User: What surface does this minibinder cover on its target, a META domain-containing protein from Paracoccaceae?

Target: MRRALLALPLALLACVQTPELRPYPWKLVSIGGKPFAATATFALDESGKRVSGQAPCNTWSGRIVTTPSPEWAIRDVVSTEMACPDLAAEQEFYAGLARATHMAVGIGYLRLTDTKGFTMEFVPLAP

Starting binder: SQAKQMLIDMNLAAFIYHLQEMVKIYLKIMKENGGEPTDEQEKEYEEAEERVEESLARLMKALA

The predicted pose of the binder on its target:
Amino acid sequence: MRRALLALPLALLACVQTPELRPYPWKLVSIGGKPFAATATFALDESGKRVSGQAPCNTWSGRIVTTPSPEWAIRDVVSTEMACPDLAAEQEFYAGLARATHMAVGIGYLRLTDTKGFTMEFVPLAP
Amino acid sequence: SQAKQMLIDMNLAAFIYHLQEMVKIYLKIMKENGGEPTDEQEKEYEEAEERVEESLARLMKALA
Repeated sequence: MRRALLALPLALLACVQTPELRPYPWKLVSIGGKPFAATATFALDESGKRVSGQAPCNTWSGRIVTTPSPEWAIRDVVSTEMACPDLAAEQEFYAGLARATHMAVGIGYLRLTDTKGFTMEFVPLAP
Repeated sequence: SQAKQMLIDMNLAAFIYHLQEMVKIYLKIMKENGGEPTDEQEKEYEEAEERVEESLARLMKALA
């Protein structure tokens, strides 16, 4: 198998700038063991300390805290203030984010969990 | 740090996922049409390549 090793170095030589990349988005597919029918997304920024995304009605952001160790939490969640038919699903999503104390990631999945069996399951948004 | 490690793990998982998706598309082309991609399959493969390249860039930045 021939890899394009020469093509890779040429691409690096042609661009000395670090491109701006948006955080990788994950789409919520289940919460509390049940399918999630609305749209909700989760992305961790380059610092590893801020999260953001789309909730069913609003955009949102928050901050990750890791104190006390090893616990993990999303805090200071803020959102836009639009009403839409999916507001109940949005409140369920925010309630889930507030419960999460652990994150596990693997190939094709991301899970937010608490210590009592609650789970939010995400998949890559694209595809 | 814990934050840095979480970012690395997330971007590594995404990179491997998109690499696997690209390989699946390649193998489907080889299985179909005697390895001659249709225009639609060629576009699908190119889009998969872009996702692999972007996810690798995110991973490399996280490792820096």

Model: Its first helix lies across the target's strand residues W26, L44, M103 and L110 and the neighbouring loops, while its second reaches the target's L21, Y24 and E46. Structures and outcomes here are computed, not measured, and each effect reflects how a model judges the interface.

User: The starting binder is the incumbent, our best design so far. If it carries R58L, does predicted binding get stronger?

Model: No, it weakens instead. On the second helix, R58 rests against the target's L21 and Y24 and hydrogen-bonds to the backbone of R22. Leucine cannot make that bond, which may explain the loss, though the variant's placement is too uncertain to tell.

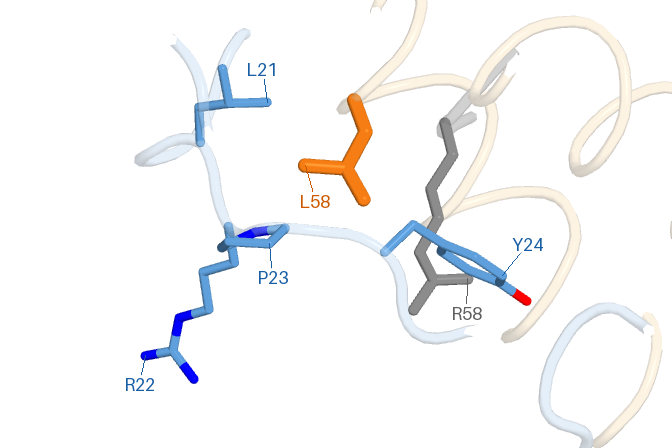
R58L beside target L21, R22 and Y24, with the old side chain gray, the new one orange and target residues blue. Only one of the repeated predictions is pictured each time, with dashes for its possible hydrogen bonds; the description keeps to bonds found in a majority of the models.

User: Does Q2N strengthen or weaken the modelled complex?

Model: It does neither. Q2, at the start of the first helix, touches target T66, and the shorter asparagine has no lasting partner. Elsewhere, binder L56 meets target L12. The T66 contact seems dispensable, and the incumbent stays.

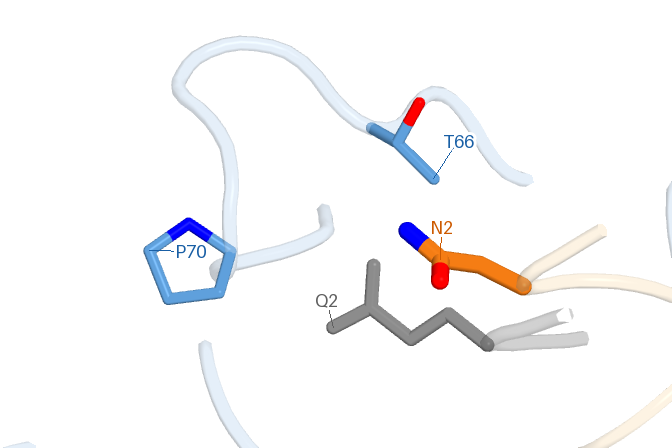
Q2N with target T66 and P70.

User: After L7I, does predicted binding go down?

Model: Yes, it goes down. L7, on the first helix, sits against the target's L44 and E46, and with isoleucine the model cannot place the binder reliably. Isoleucine is just as greasy but branches closer to the backbone, so shape may be the problem.

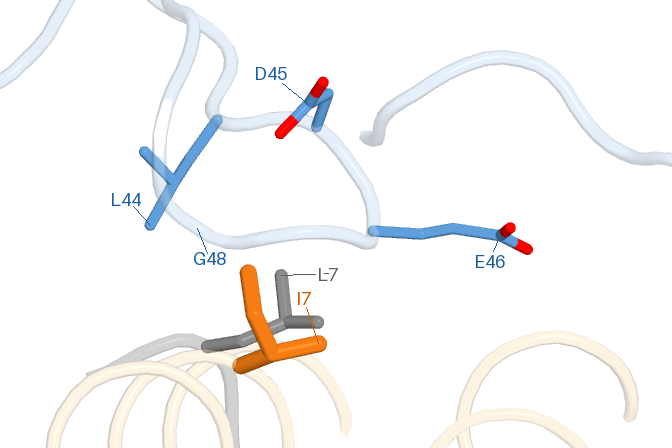
L7I near target L44, E46 and G48.

User: Rank M10N against the incumbent: which is expected to bind more strongly?

Model: The incumbent, by a wide margin. M10 reaches from the first helix into a hydrophobic patch formed by the target's W26, L44, M103 and L110. The variant has no dependable binding position. Short, polar asparagine probably leaves that patch unfilled.

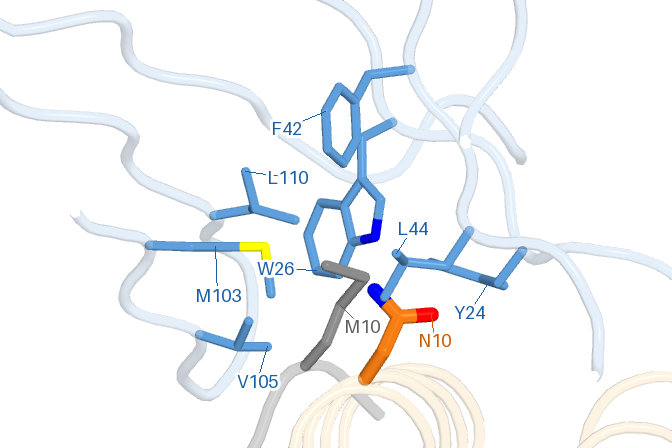
M10N amid target W26, L44, M103 and L110.

User: If the binder carries E53L, does its modelled grip get stronger?

Model: Yes, it gets stronger. E53, on the second helix, has no regular partner, whereas leucine settles against A11 in the target's N-terminal helix. That stretch is rich in alanine and leucine, so it plausibly prefers a nonpolar neighbour to a charge. E53L becomes the incumbent.

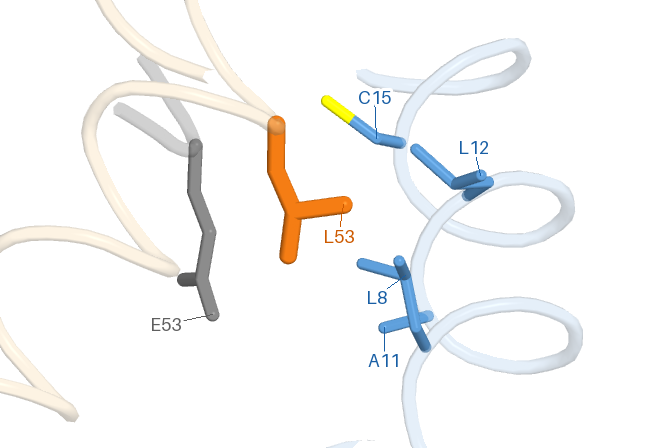
E53L beside target L8, A11, L12 and C15.

User: Does A13N strengthen or weaken the predicted complex?

Model: It weakens it greatly. A13 brings the first helix up against target G106, and with asparagine no convincing arrangement emerges. Glycine has no side chain and permits a very close approach, so there may be room for little more than alanine's methyl group.

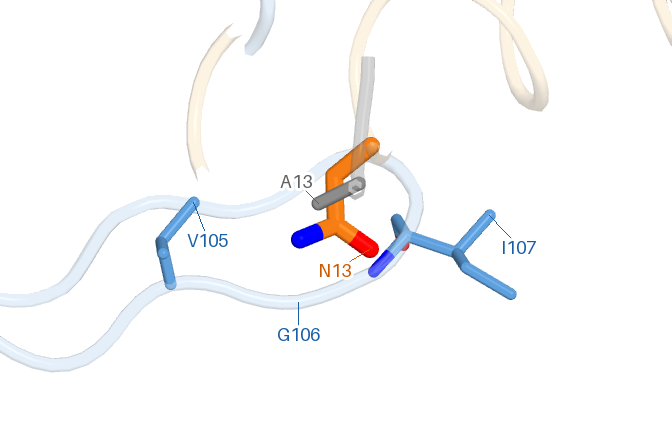
A13N facing target V105, G106 and I107.

User: With H18M, is binding expected to drop?

Model: Yes, steeply. H18, on the first helix, both leans on target Y24 and hydrogen-bonds to it. Methionine is a poor hydrogen-bonding partner, which could account for the drop, although the model leaves the variant's position unresolved.

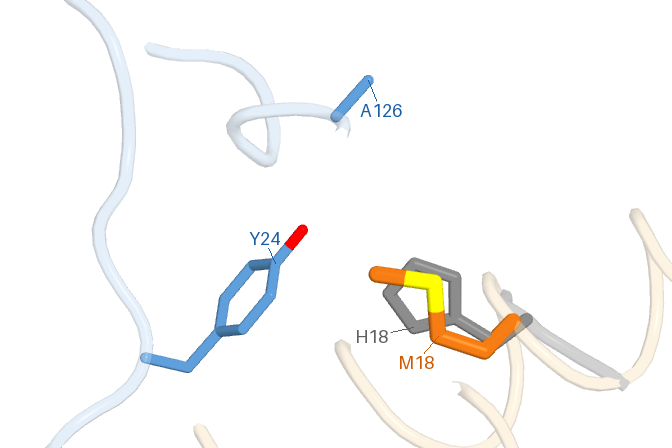
H18M near target Y24 and A126.

User: Rank L7I, now on the E53L background, against the incumbent. Which has stronger predicted binding?

Model: The incumbent, by far. Leucine again lies against the target's L44 and E46, and isoleucine again leaves the docking uncertain. A loss on both backgrounds supports the idea that this spot is sensitive to side-chain shape.

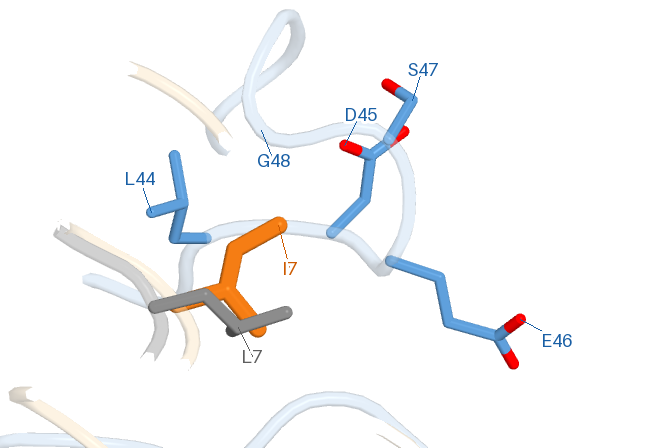
L7I on the E53L background, with target L44, E46 and G48.

User: If the binder carries H18F, does computed binding get stronger?

Model: No, it gets much weaker, and the binder has no trustworthy placement. Phenylalanine offers a ring, as histidine does, but no polar atom to hydrogen-bond with target Y24. Together with methionine, it suggests that nonpolar contact alone is insufficient here.

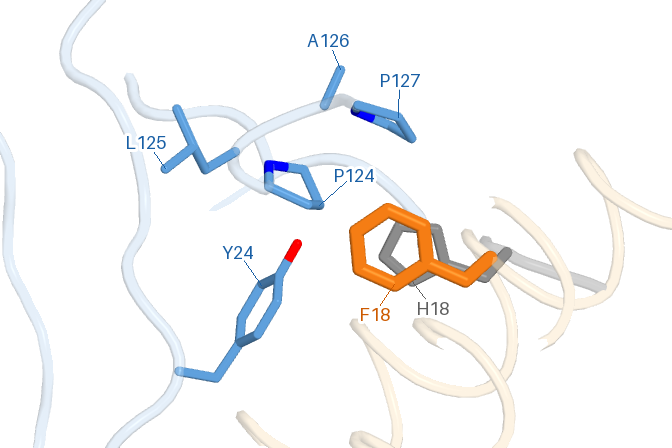
H18F with target Y24, P124 and A126.

User: Does H18D strengthen or weaken the modelled complex?

Model: It strengthens it. Aspartate keeps both the hydrogen bond and the close contact with target Y24, and binder E54 now touches target L21. A carboxylate is a good acceptor for a tyrosine hydroxyl, so the shared feature of histidine and aspartate, hydrogen bonding, looks more important than a ring. The incumbent is now H18D/E53L.

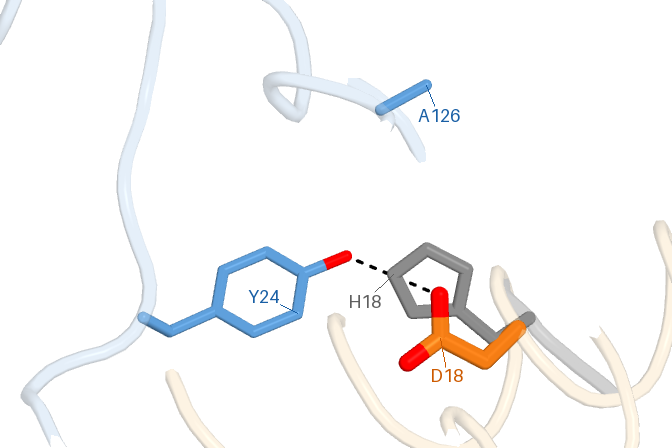
H18D near target Y24 and A126.

User: After R51I, does predicted binding fall?

Model: No, it stays level. R51, on the second helix, touches P127 at the very end of the target, while isoleucine makes no consistent contact. That interaction apparently contributes little, and the incumbent is unchanged.

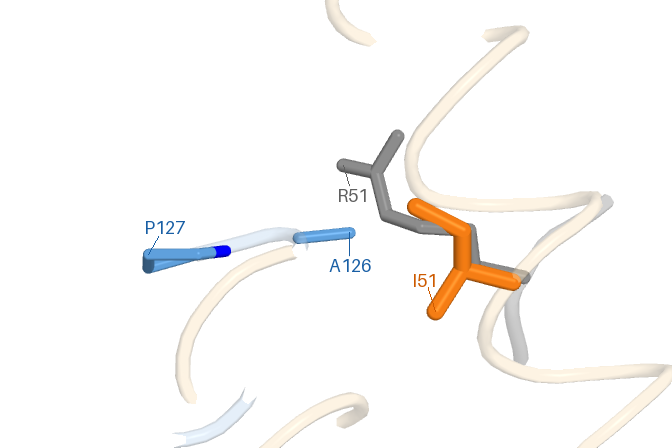
R51I beside target A126 and P127.

User: Rank E49W against the incumbent: which binds more strongly in the predictions?

Model: Neither; they look equivalent. Position 49 on the second helix lies near the target's N-terminal helix, but neither glutamate nor tryptophan engages it steadily. A large hydrophobic group seems to add nothing without a surface to settle on, so E49 stays.

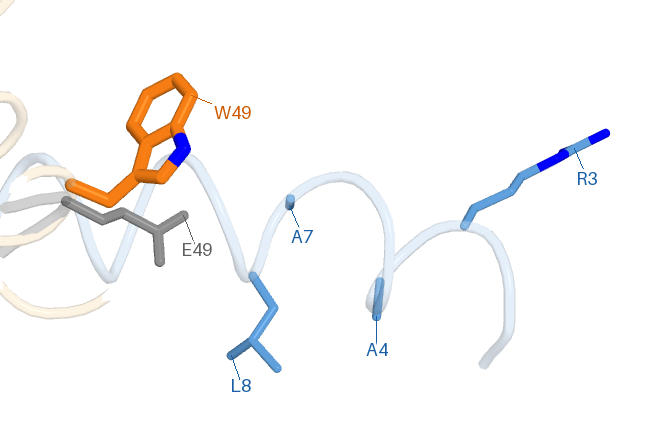
E49W with target R3, A4, A7 and L8.

User: If the binder carries M10Y, is binding expected to get stronger?

Model: Yes, it is. In the incumbent, methionine touches the target's W26, L44, M103 and V105. Tyrosine lies against W26, A43, L44 and L110, and adds hydrogen bonds to W26 and to the backbone of Y24 and L44. Binder L7 also takes over from A3 in touching target G48.

Tyrosine probably succeeds because its ring fills the patch while carrying a hydroxyl to polar partners that the shorter asparagine may not reach. M10Y/H18D/E53L becomes the incumbent.

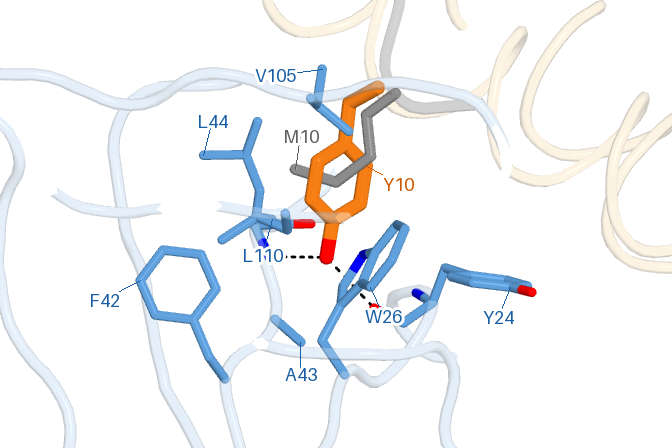
M10Y among target Y24, W26, A43, L44 and L110.

User: Does D9N strengthen or weaken the predicted complex?

Model: It weakens it sharply. Either residue at this first-helix position only grazes target V105, yet the binder shifts. Its D18 loses hold of target Y24, and its Y10 trades target A43 for M103. Binder M6 meets target W72, and binder E42 forms a salt bridge with target R2. Losing the Y24 bond may matter, but the local contacts do not explain why removing this charge moves the binder.

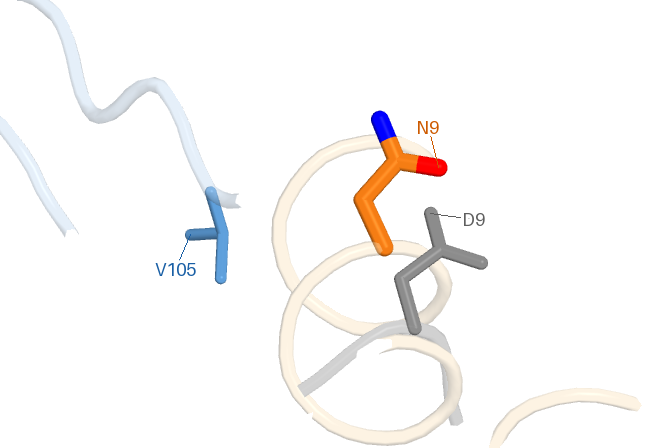
D9N next to target V105.

User: With A13L, does modelled binding go down?

Model: Yes, a long way. Where alanine touches only target G106, leucine also reaches P23, W26 and I107, but the binder is displaced. Its Q2 and A3 find the target's E71 and T66, while its L7 leaves target E46 and its Y10 loses the hydrogen bonds to W26 and the Y24 backbone. Since polar asparagine and nonpolar leucine both fare badly, size is the likely cause.

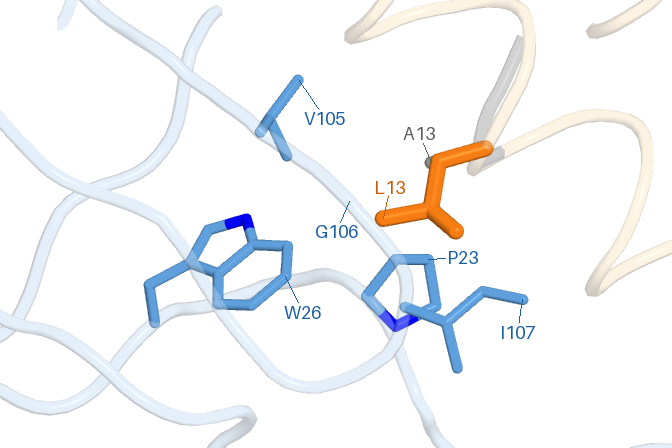
A13L with target P23, W26, G106 and I107, the old binder laid onto the new pose.

User: Rank Y45F against the incumbent: which is predicted to hold the target more tightly?

Model: Neither; they come out about equal. Both rings rest on target L5 from the binder's second helix, so the hydroxyl appears unnecessary for this contact. The incumbent keeps Y45.

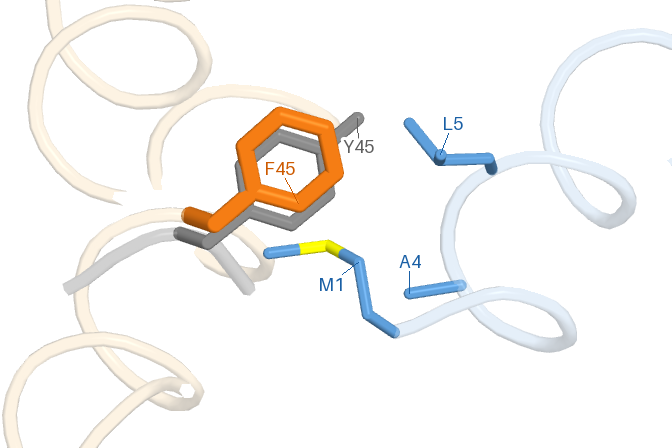
Y45F beside target M1, A4 and L5.

User: If the binder carries E36D, does computed binding get stronger?

Model: No, it stays about the same. Position 36 is in the loop between the binder's helices, and neither acid has a stable target partner. Binder Q2 touches target T66 in this variant, with no evident benefit. The edit is not kept.

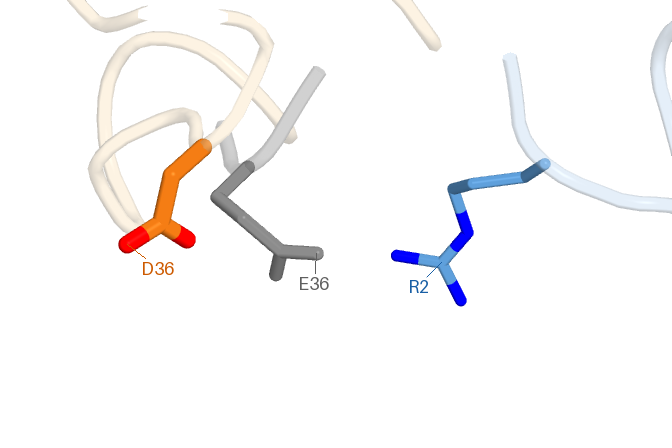
E36D with target R2.

User: Does R58E strengthen or weaken the modelled complex?

Model: It weakens it severely. Glutamate still touches target L21, but loses arginine's contact with Y24 and its hydrogen bond to the R22 backbone. It also puts a negative charge near target E46. Repulsion probably adds to the damage, though neutral leucine loses too, suggesting that arginine's reach and hydrogen bonding matter in themselves.

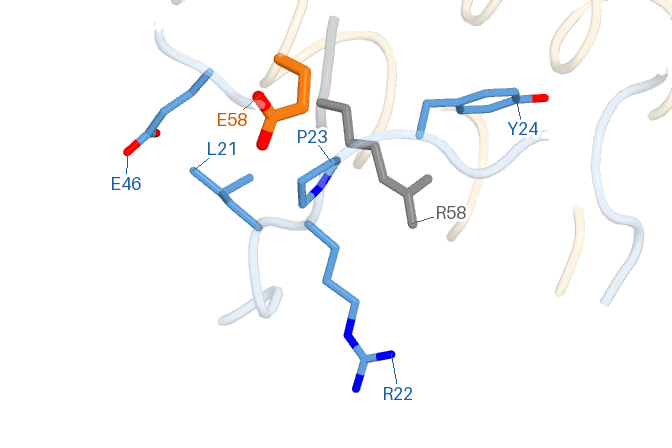
R58E near target L21, R22, Y24 and E46.

User: Which design is best overall?

Model: M10Y/H18D/E53L, which has a confidently modelled interface and far better predicted binding than the start.

Final binder: SQAKQMLIDYNLAAFIYDLQEMVKIYLKIMKENGGEPTDEQEKEYEEAEERVLESLARLMKALA

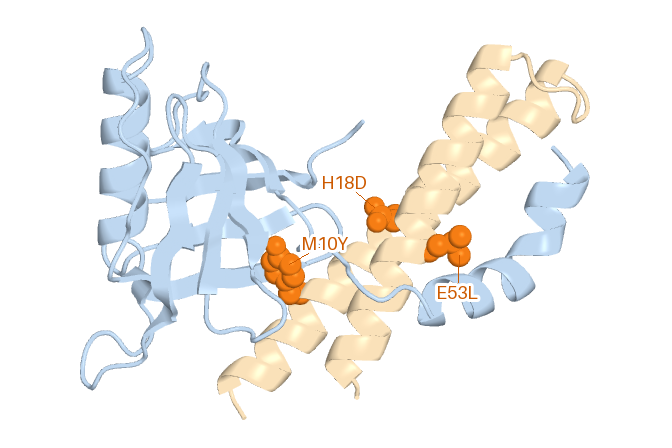
The whole final complex, with the target pale blue, the binder pale orange and the side chains that differ from the start as orange spheres.

User: So what does this target want from a binder?

Model: On the first helix, the predictions favor tyrosine at 10, covering the target's W26 and L44 patch while hydrogen-bonding within it. They favor leucine at 7 against target L44 and E46, a small alanine at 13 against target G106, and a hydrogen-bonding side chain at 18 for target Y24, with aspartate the best of those tried. Aspartate is also preferred at 9, for unclear reasons.

On the second helix, they favor arginine at 58 for the target's L21, R22 and Y24, and leucine at 53 against its A11 and C15. Binder positions 2, 36, 45, 49 and 51 tolerate the edits tried without gaining from them.

The choices to avoid, according to the predictions, are isoleucine at 7, asparagine at 9 or 10, added bulk at 13, nonpolar residues at 18, and replacing R58, especially with an acid close to the target's E46.